The target is a lipid/polyisoprenoid-binding YceI-like domain-containing protein from Campylobacter.

Target sequence: MKKIISSVVVASLFATGAFAFNAKMDPELSFTGYKTEKKTAVGGTFKKFEFKSEKKDSFVDFAKTIDIKIESAGLTTKNPLRDKRIASIFKNEAIMAKIVDVKGDENKGEFALEITANGVTKTYNAPYEVKDGKLSASAVIDVLDFSLNETFNKFAQECKALHSGKTWSEAKVDMSLVIEK

Starting minibinder: MEYELKYSLEEMREMLRRNGLSERFEAALRRFRRIEPGTEEAQREMARYVAADILETVYGNSDALYRPKQ

Here is the predicted structure of the unmutated complex.
């Protein structure tokens, strides 16, 4: 009969002032579409989304936890008639975005940005920069990468009544996120 | 932030007229009325946003046509 009364008291002394990276709040998510042959910019924002991230000791590990689920029906370009038609391009379905790789450091670099829409997944190069605790990243995407040709063409035809010019399937997407370490 | 149009439909019709865009507006409105049927109120509000989208080709600046909702 053996009595084991070994109590290992592990006092976990973690150094405060840790080098953990964390999102301080939800990001701002915006996009730029283009119309006419002059490629006139039309700005918009995504107002309804779920943002997930995890606190990590390194910037690279932190960034790779970023996972965003966007409600396409929650976007705004300030014109609700247009907003409804843009959401219809994406069939009013969710758009998923994840950072799956990082080339760079806590100051600047490039993300591998994985976007899923219409059941199609594509990865884009997204340059990023951190200034004054603010992470900014952007990517150039194309709606046609997601097999959305039919809904995009319908949208483009409707737009011809409004401006008679080209509707671009190319878009720019942007994230701005306040972080702490 | 929510936004609203600065101008009434009557005001925007005059802005369209001054810019030679009245025929484009009326043609666009006929097309969107077929796509988006609704109440008389909904149709008038749709007409305001059709006019706004067209007028953006002239003004280029969304602050020229929209203001934050209170």
């Amino acid at each position: 009969m053996k009595k084991i009364i070994s109590s290992v008291v592990v006092a976990s002394l973690f150094a405060t002032g840790a080098f953990a990276f964390n999102a301080k709040m939800d990001p701002e998510l915006s996009f730029t579409g283009y119309k006419t042959e002059k490629k006139t910019a039309v700005g918009g924002t995504f107002k309804k989304f779920e943002f997930k991230s995890e606190k990590k000791d390194s910037f690279v590990d932190f960034a790779k936890t970023i996972d965003i689920k966007i409600e396409s029906a929650g976007l705004t370009t300030k014109n609700p008639l247009r907003d409804k038609r843009i959401a219809s391009i994406f069939k009013n379905e969710a758009i998923m975005a994840k950072i799956v790789d990082v080339k760079g450091d806590e100051n600047k670099g490039e993300f591998a940005l994985e976007i899923t829409a219409n059941g199609v997944t594509k990865t884009y190069n997204a340059p990023y920069e951190v200034k004054d605790g603010k992470l900014s990243a952007s990517a150039v995407i194309d709606v046609l990468d997601f097999s959305l040709n039919e809904t995009f063409n319908k949208f483009a035809q409707e737009c011809k009544a409004l401006h008679s010019g080209k509707t671009w399937s190319e878009a720019k997407v942007d994230m701005s996120l306040v972080i702490e370490k | 932030m929510e936004y609203e149009l600065k101008y009434s439909l009557e005001e925007m019709r005059e802005m369209l007229r001054r810019n030679g865009l009245s025929e484009r507006f009326e043609a666009a409105l006929r097309r969107f009325r077929r796509i988006e049927p609704g109440t008389e109120e909904a149709q008038r509000e749709m007409a305001r946003y059709v006019a706004a989208d067209i007028l953006e080709t002239v003004y280029g600046n969304s602050d020229a046509l929209y203001r934050p909702k209170q």

Every structure and binding outcome described here is a computational prediction, not a measurement.

The first mutant is D53P, in the binder's third helix, where Asp53 forms salt bridges with the target's Lys35, Arg82 and Arg85 and rests against Leu162. The substitution is predicted to leave the binder holding the target far less tightly, so the starting design remains the incumbent. The mutant cannot be placed on the target with any confidence. Proline removes a negative charge from a positive patch and also disrupts helical hydrogen bonding, and either could be responsible.

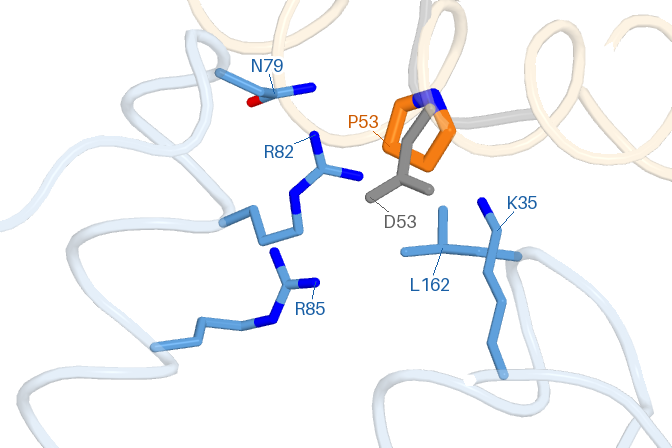
D53P laid onto the earlier design's pose near the target's Lys35, Arg82, Arg85 and Leu162, with the old side chain gray, the new one orange and target residues blue. These views use one predicted model apiece and draw its polar contacts as dashes; only those that persist from model to model count as bonds in the text.

Y49V+A52H alters the same helix. The binder's Tyr49 lies against the target's Asn79 and Pro80 and makes a backbone hydrogen bond with Asn79, which Ala52 only grazes. The predicted effect on binding is severely detrimental, and again no reliable pose emerges. Valine is a poor helix former, and histidine may crowd a spot that suits alanine, but their effects cannot be separated.

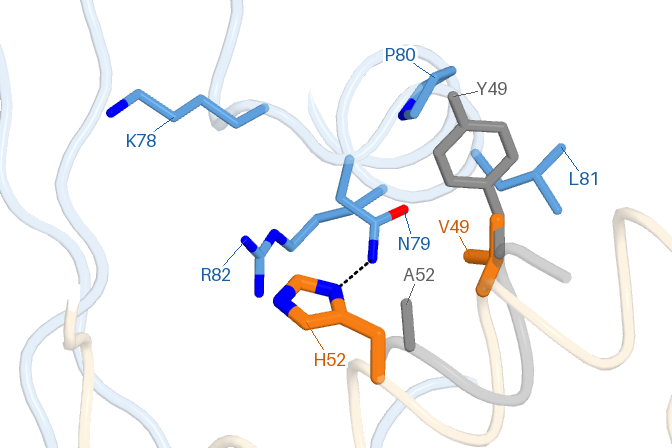
Y49V+A52H beside the target's Asn79, Pro80 and Leu81.

R31V sits in the second helix, where Arg31 brushes the target's Gln157 and Ala161. Against the incumbent, the predicted advantage goes to the mutant, which takes its place. Val31 settles onto Ala161, while the binder's Ile35 gains contact with Glu158, and its Phe32 and Glu36 with Leu81. A compact, nonpolar side chain likely suits alanine's methyl group better than a long, charged one does.

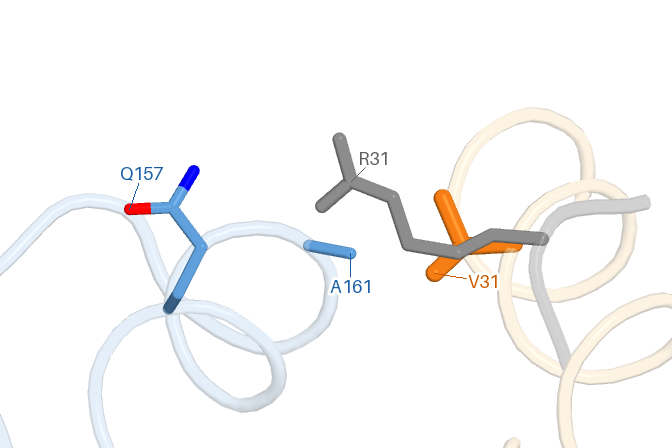
R31V with the target's Gln157 and Ala161.

Next comes Y49L+I54T. In the incumbent, Tyr49 touches the target's Asn79, Pro80 and Leu81, and Ile54 leans on Leu162. This mutant is predicted to bind less tightly and is set aside. Leu49 preserves tyrosine's contacts, including the backbone hydrogen bond, but Thr54 hardly reaches Leu162, although the binder's Ala28 now does. Thinner hydrophobic cover at position 54 is a plausible cause, though neither substitution is tested alone.

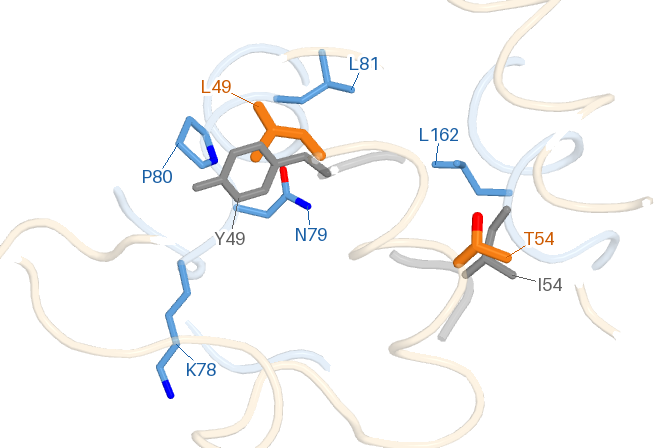
Y49L+I54T near the target's Asn79, Pro80, Leu81 and Leu162.

A28S+Y66E changes two separate parts of the binder. Ala28, in the second helix, touches the target's Ala161, while Tyr66, in the second strand, lies along Lys78 and Asn79 and hydrogen bonds to the latter. The computed effect on binding is detrimental. Ser28 keeps its contact and adds a hydrogen bond to the backbone of Ala161. Glu66 still meets Lys78, without a salt bridge, and loses Asn79. That loss may outweigh the new bond, or serine may itself be unwelcome on a nonpolar patch.

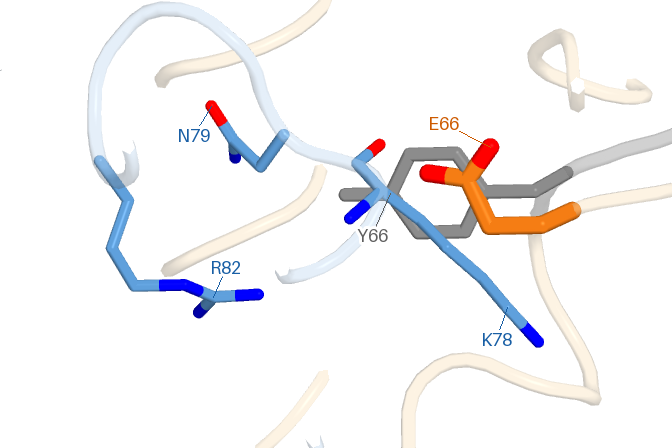
Y66E, one of this mutant's substitutions, beside the target's Lys78, Asn79 and Arg82.

Y3F removes the hydroxyl from Tyr3, which rests on the target's Lys78 from the binder's first strand. In predicted binding, mutant and incumbent roughly tie, and the tyrosine stays. Phe3 makes the same contact, suggesting that the hydroxyl contributes little.

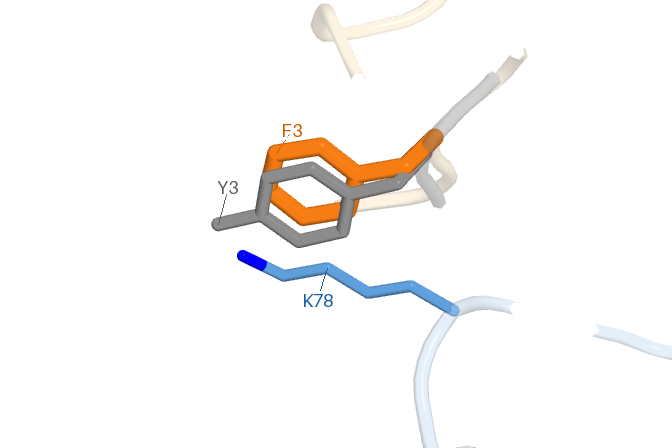
Y3F next to the target's Lys78.

Y49N puts a small polar residue where Tyr49 meets the target's Asn79, Pro80 and Leu81. The mutant is expected to bind about as tightly as the incumbent, which is retained. Asn49 keeps the backbone hydrogen bond and still touches Asn79 and Leu81, though it loses Pro80, and the binder's Met46 loses Leu81. The ring appears dispensable, which hints that the earlier setbacks involving position 49 need more than its absence to explain them.

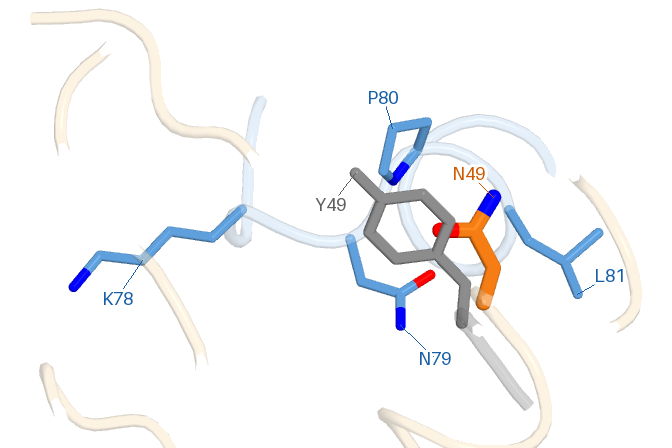
Y49N with the target's Asn79, Pro80 and Leu81.

In E36I+T57N, the loop residue Glu36 starts out touching the target's Leu81 and forming a salt bridge with Lys84, while Thr57, in the third helix, is only just in reach of Lys35 and His163. The predicted effect is favorable, and both substitutions join R31V in the new incumbent. Asn57 hydrogen bonds to Lys35. Ile36 gives up the salt bridge and merely skims Leu81, which the binder's Phe32 no longer contacts. The new hydrogen bond is an appealing explanation, but the gain belongs to the pair.

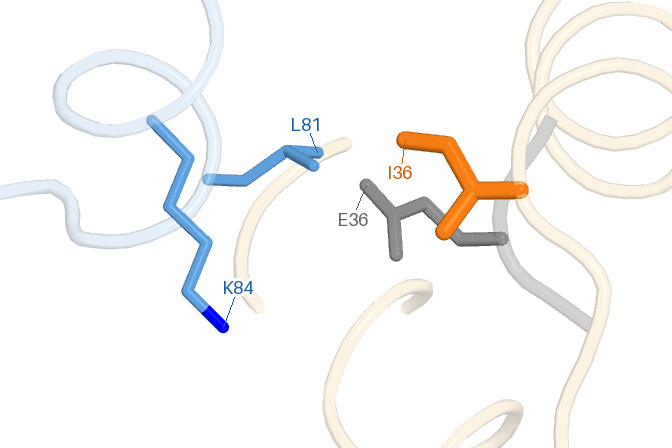
E36I, one of this mutant's substitutions, near the target's Leu81 and Lys84.

F32M+R48K replaces Phe32, which sits against the target's Arg85, Glu158 and Leu162, and Arg48, a third-helix residue with no lasting target contact. The predicted advantage lies with the incumbent, by a wide margin. Lys48 likewise makes no stable contact, and Met32 touches Leu81 and Leu162 but loses Arg85 and Glu158. The binder's Ala28 shifts from Ala161 to Leu162, Asp53 and Ile54 come off Leu162, and Asp53 engages Lys35. Losing the ring may unsettle both helices, though this pair alone cannot establish that.

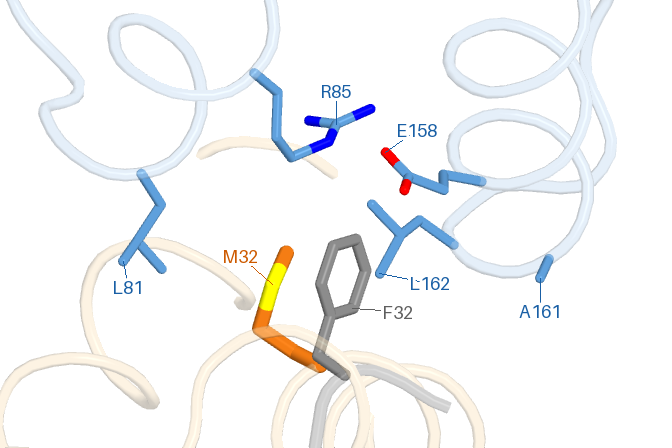
F32M, one of this mutant's substitutions, among the target's Leu81, Arg85, Glu158 and Leu162.

I36E+M46V restores glutamate where Ile36 skims the target's Leu81, and shortens Met46, which lies against that same leucine. Predicted binding is about as tight as before, and the incumbent stands. Glu36 regains Leu81 and the Lys84 salt bridge, while Val46 scarcely reaches Leu81. The changes may offset each other, or both may matter little. Either way, isoleucine does not seem essential at position 36.

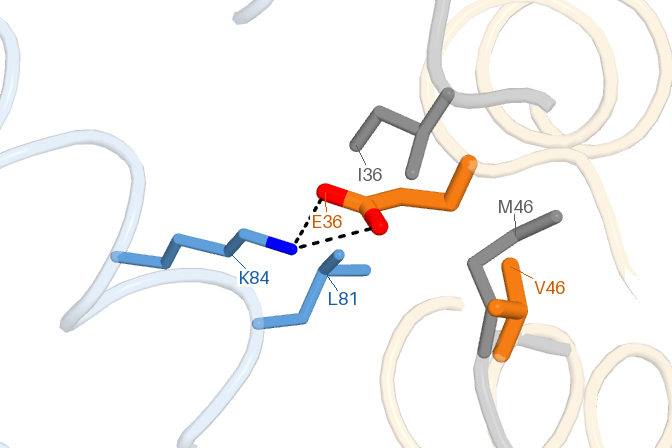
I36E+M46V by the target's Leu81 and Lys84.

Y3W enlarges the binder's ring that rests on the target's Lys78. Its modelled effect on binding is about neutral, so it is not adopted. Trp3 keeps the same contact, and it seems any of these aromatic rings can cover the lysine's hydrocarbon stem.

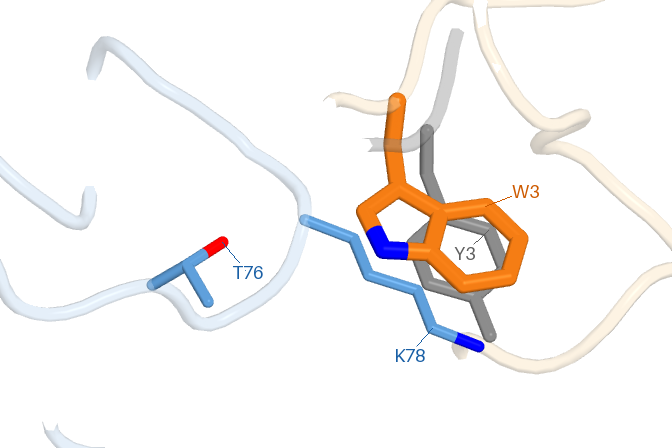
Y3W alongside the target's Thr76 and Lys78.

Y3W+F32M combines two familiar substitutions, at Tyr3 on the target's Lys78 and at Phe32 on Arg85, Glu158 and Leu162. The prediction strongly favors the incumbent. Trp3 holds Lys78, but Met32 retains only Leu162. Again the binder's Ala28 moves to Leu162 as Asp53 and Ile54 leave it, and both Asp53 and Glu56 form salt bridges with Lys35. Since Y3W alone is neutral, suspicion falls on the methionine.

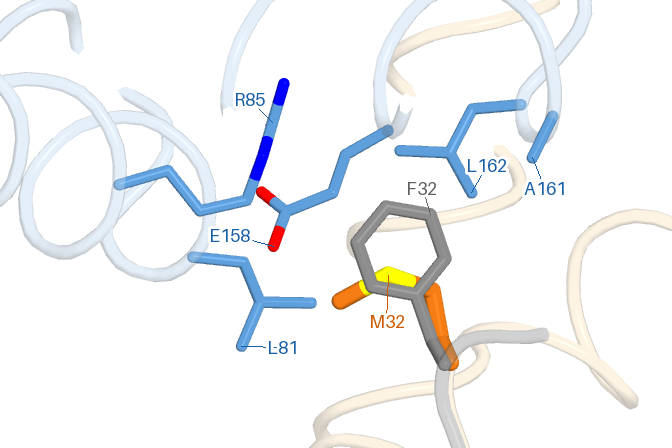
F32M, here paired with Y3W, near the target's Arg85, Glu158 and Leu162.

F32M by itself tests the ring's contact with the target's Arg85, Glu158 and Leu162 directly. The mutant is predicted to bind far less tightly, so this substitution is enough to account for both earlier drops. Met32 keeps only Leu162. The binder's Ile35 loses Glu158, Ala28 slides from Ala161 to Leu162, and Asp53 trades Leu162 for Lys35. Methionine is hydrophobic too, so the missing ingredient is likely phenylalanine's broad, rigid shape.

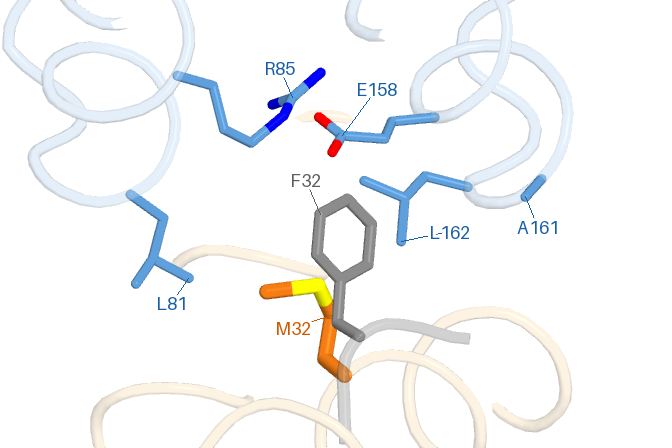
F32M alone, with the target's Arg85, Glu158, Ala161 and Leu162.

F32E puts a negative charge in place of that ring, beside the target's Arg85, Glu158 and Leu162. The predicted effect is strongly detrimental, and Phe32 stays. Glu32 forms a salt bridge with Arg85 and touches Leu162, and the binder's Asp53 engages Lys35. However, Ala28 moves to Leu162, both it and Val31 lose Ala161, and Ile35 loses Glu158. As with methionine, the second helix appears to sit differently without the ring, and new charge pairs do not compensate.

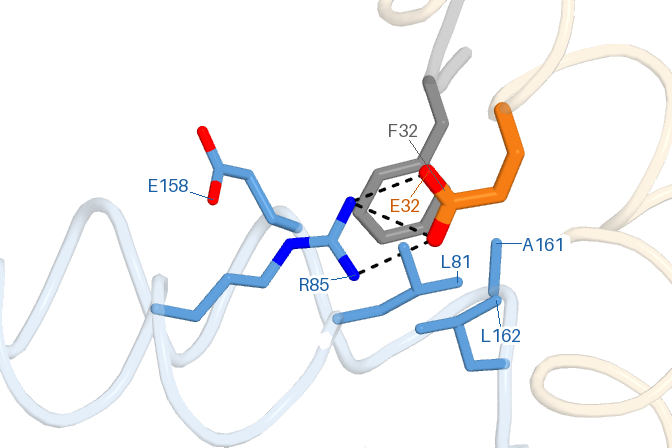
F32E with the target's Arg85, Glu158, Ala161 and Leu162.

R24I changes the second-helix residue Arg24, which lies against the target's His163. The predicted advantage goes to the incumbent. Ile24 loses the histidine and makes only glancing contact with Ala161 and Leu162, though the binder's Asp53 gains a salt bridge with Lys35. Isoleucine is probably too short to do arginine's job here.

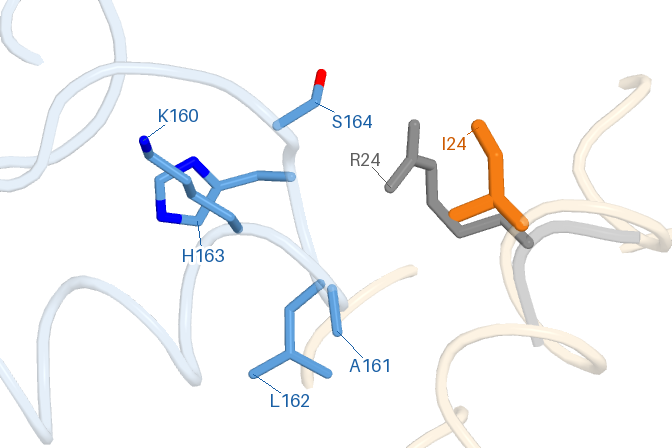
R24I near the target's Ala161, Leu162 and His163.

The best design overall carries R31V+E36I+T57N and is predicted to bind far better than the start, with a confidently modelled interface.

Final sequence: MEYELKYSLEEMREMLRRNGLSERFEAALRVFRRIIPGTEEAQREMARYVAADILENVYGNSDALYRPKQ

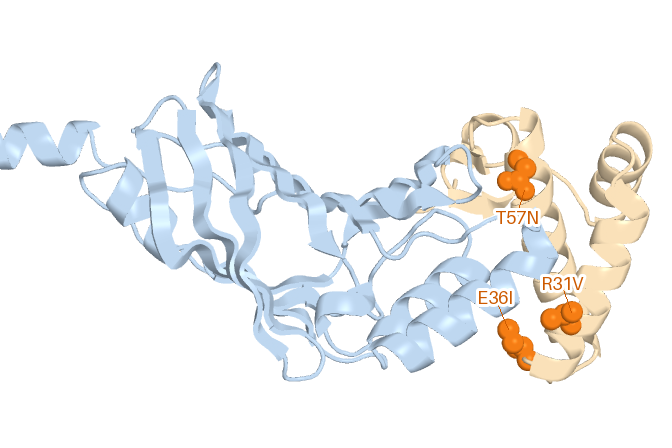
The final complex, with the target pale blue, the binder pale orange and side chains that differ from the start shown as orange spheres.

Against this target, the predictions favor close nonpolar packing around Ala161 and Leu162. Phenylalanine at binder position 32 is the clearest requirement, and valine is preferred to arginine at 31. Ala28 and Ile54 complete that patch, with Arg24 reaching the target's His163. The target's basic residues are best met by polar partners: Asp53 and Glu56 for Arg82, Asn57 for Lys35, and Ser62 and Asp63 for Lys78. Tyr66 covers Lys78 and Asn79, although the evidence for positions 28, 54, 57 and 66 comes from paired substitutions, and 56, 62 and 63 are untested.

There is more freedom at position 3, which accepts tyrosine, phenylalanine or tryptophan, and at 49, which tolerates asparagine. The predictions argue against proline at 53, isoleucine at 24, methionine or glutamate at 32, and the Y49V+A52H combination. They also suggest that an extra salt bridge is a poor trade when it costs the packing around it.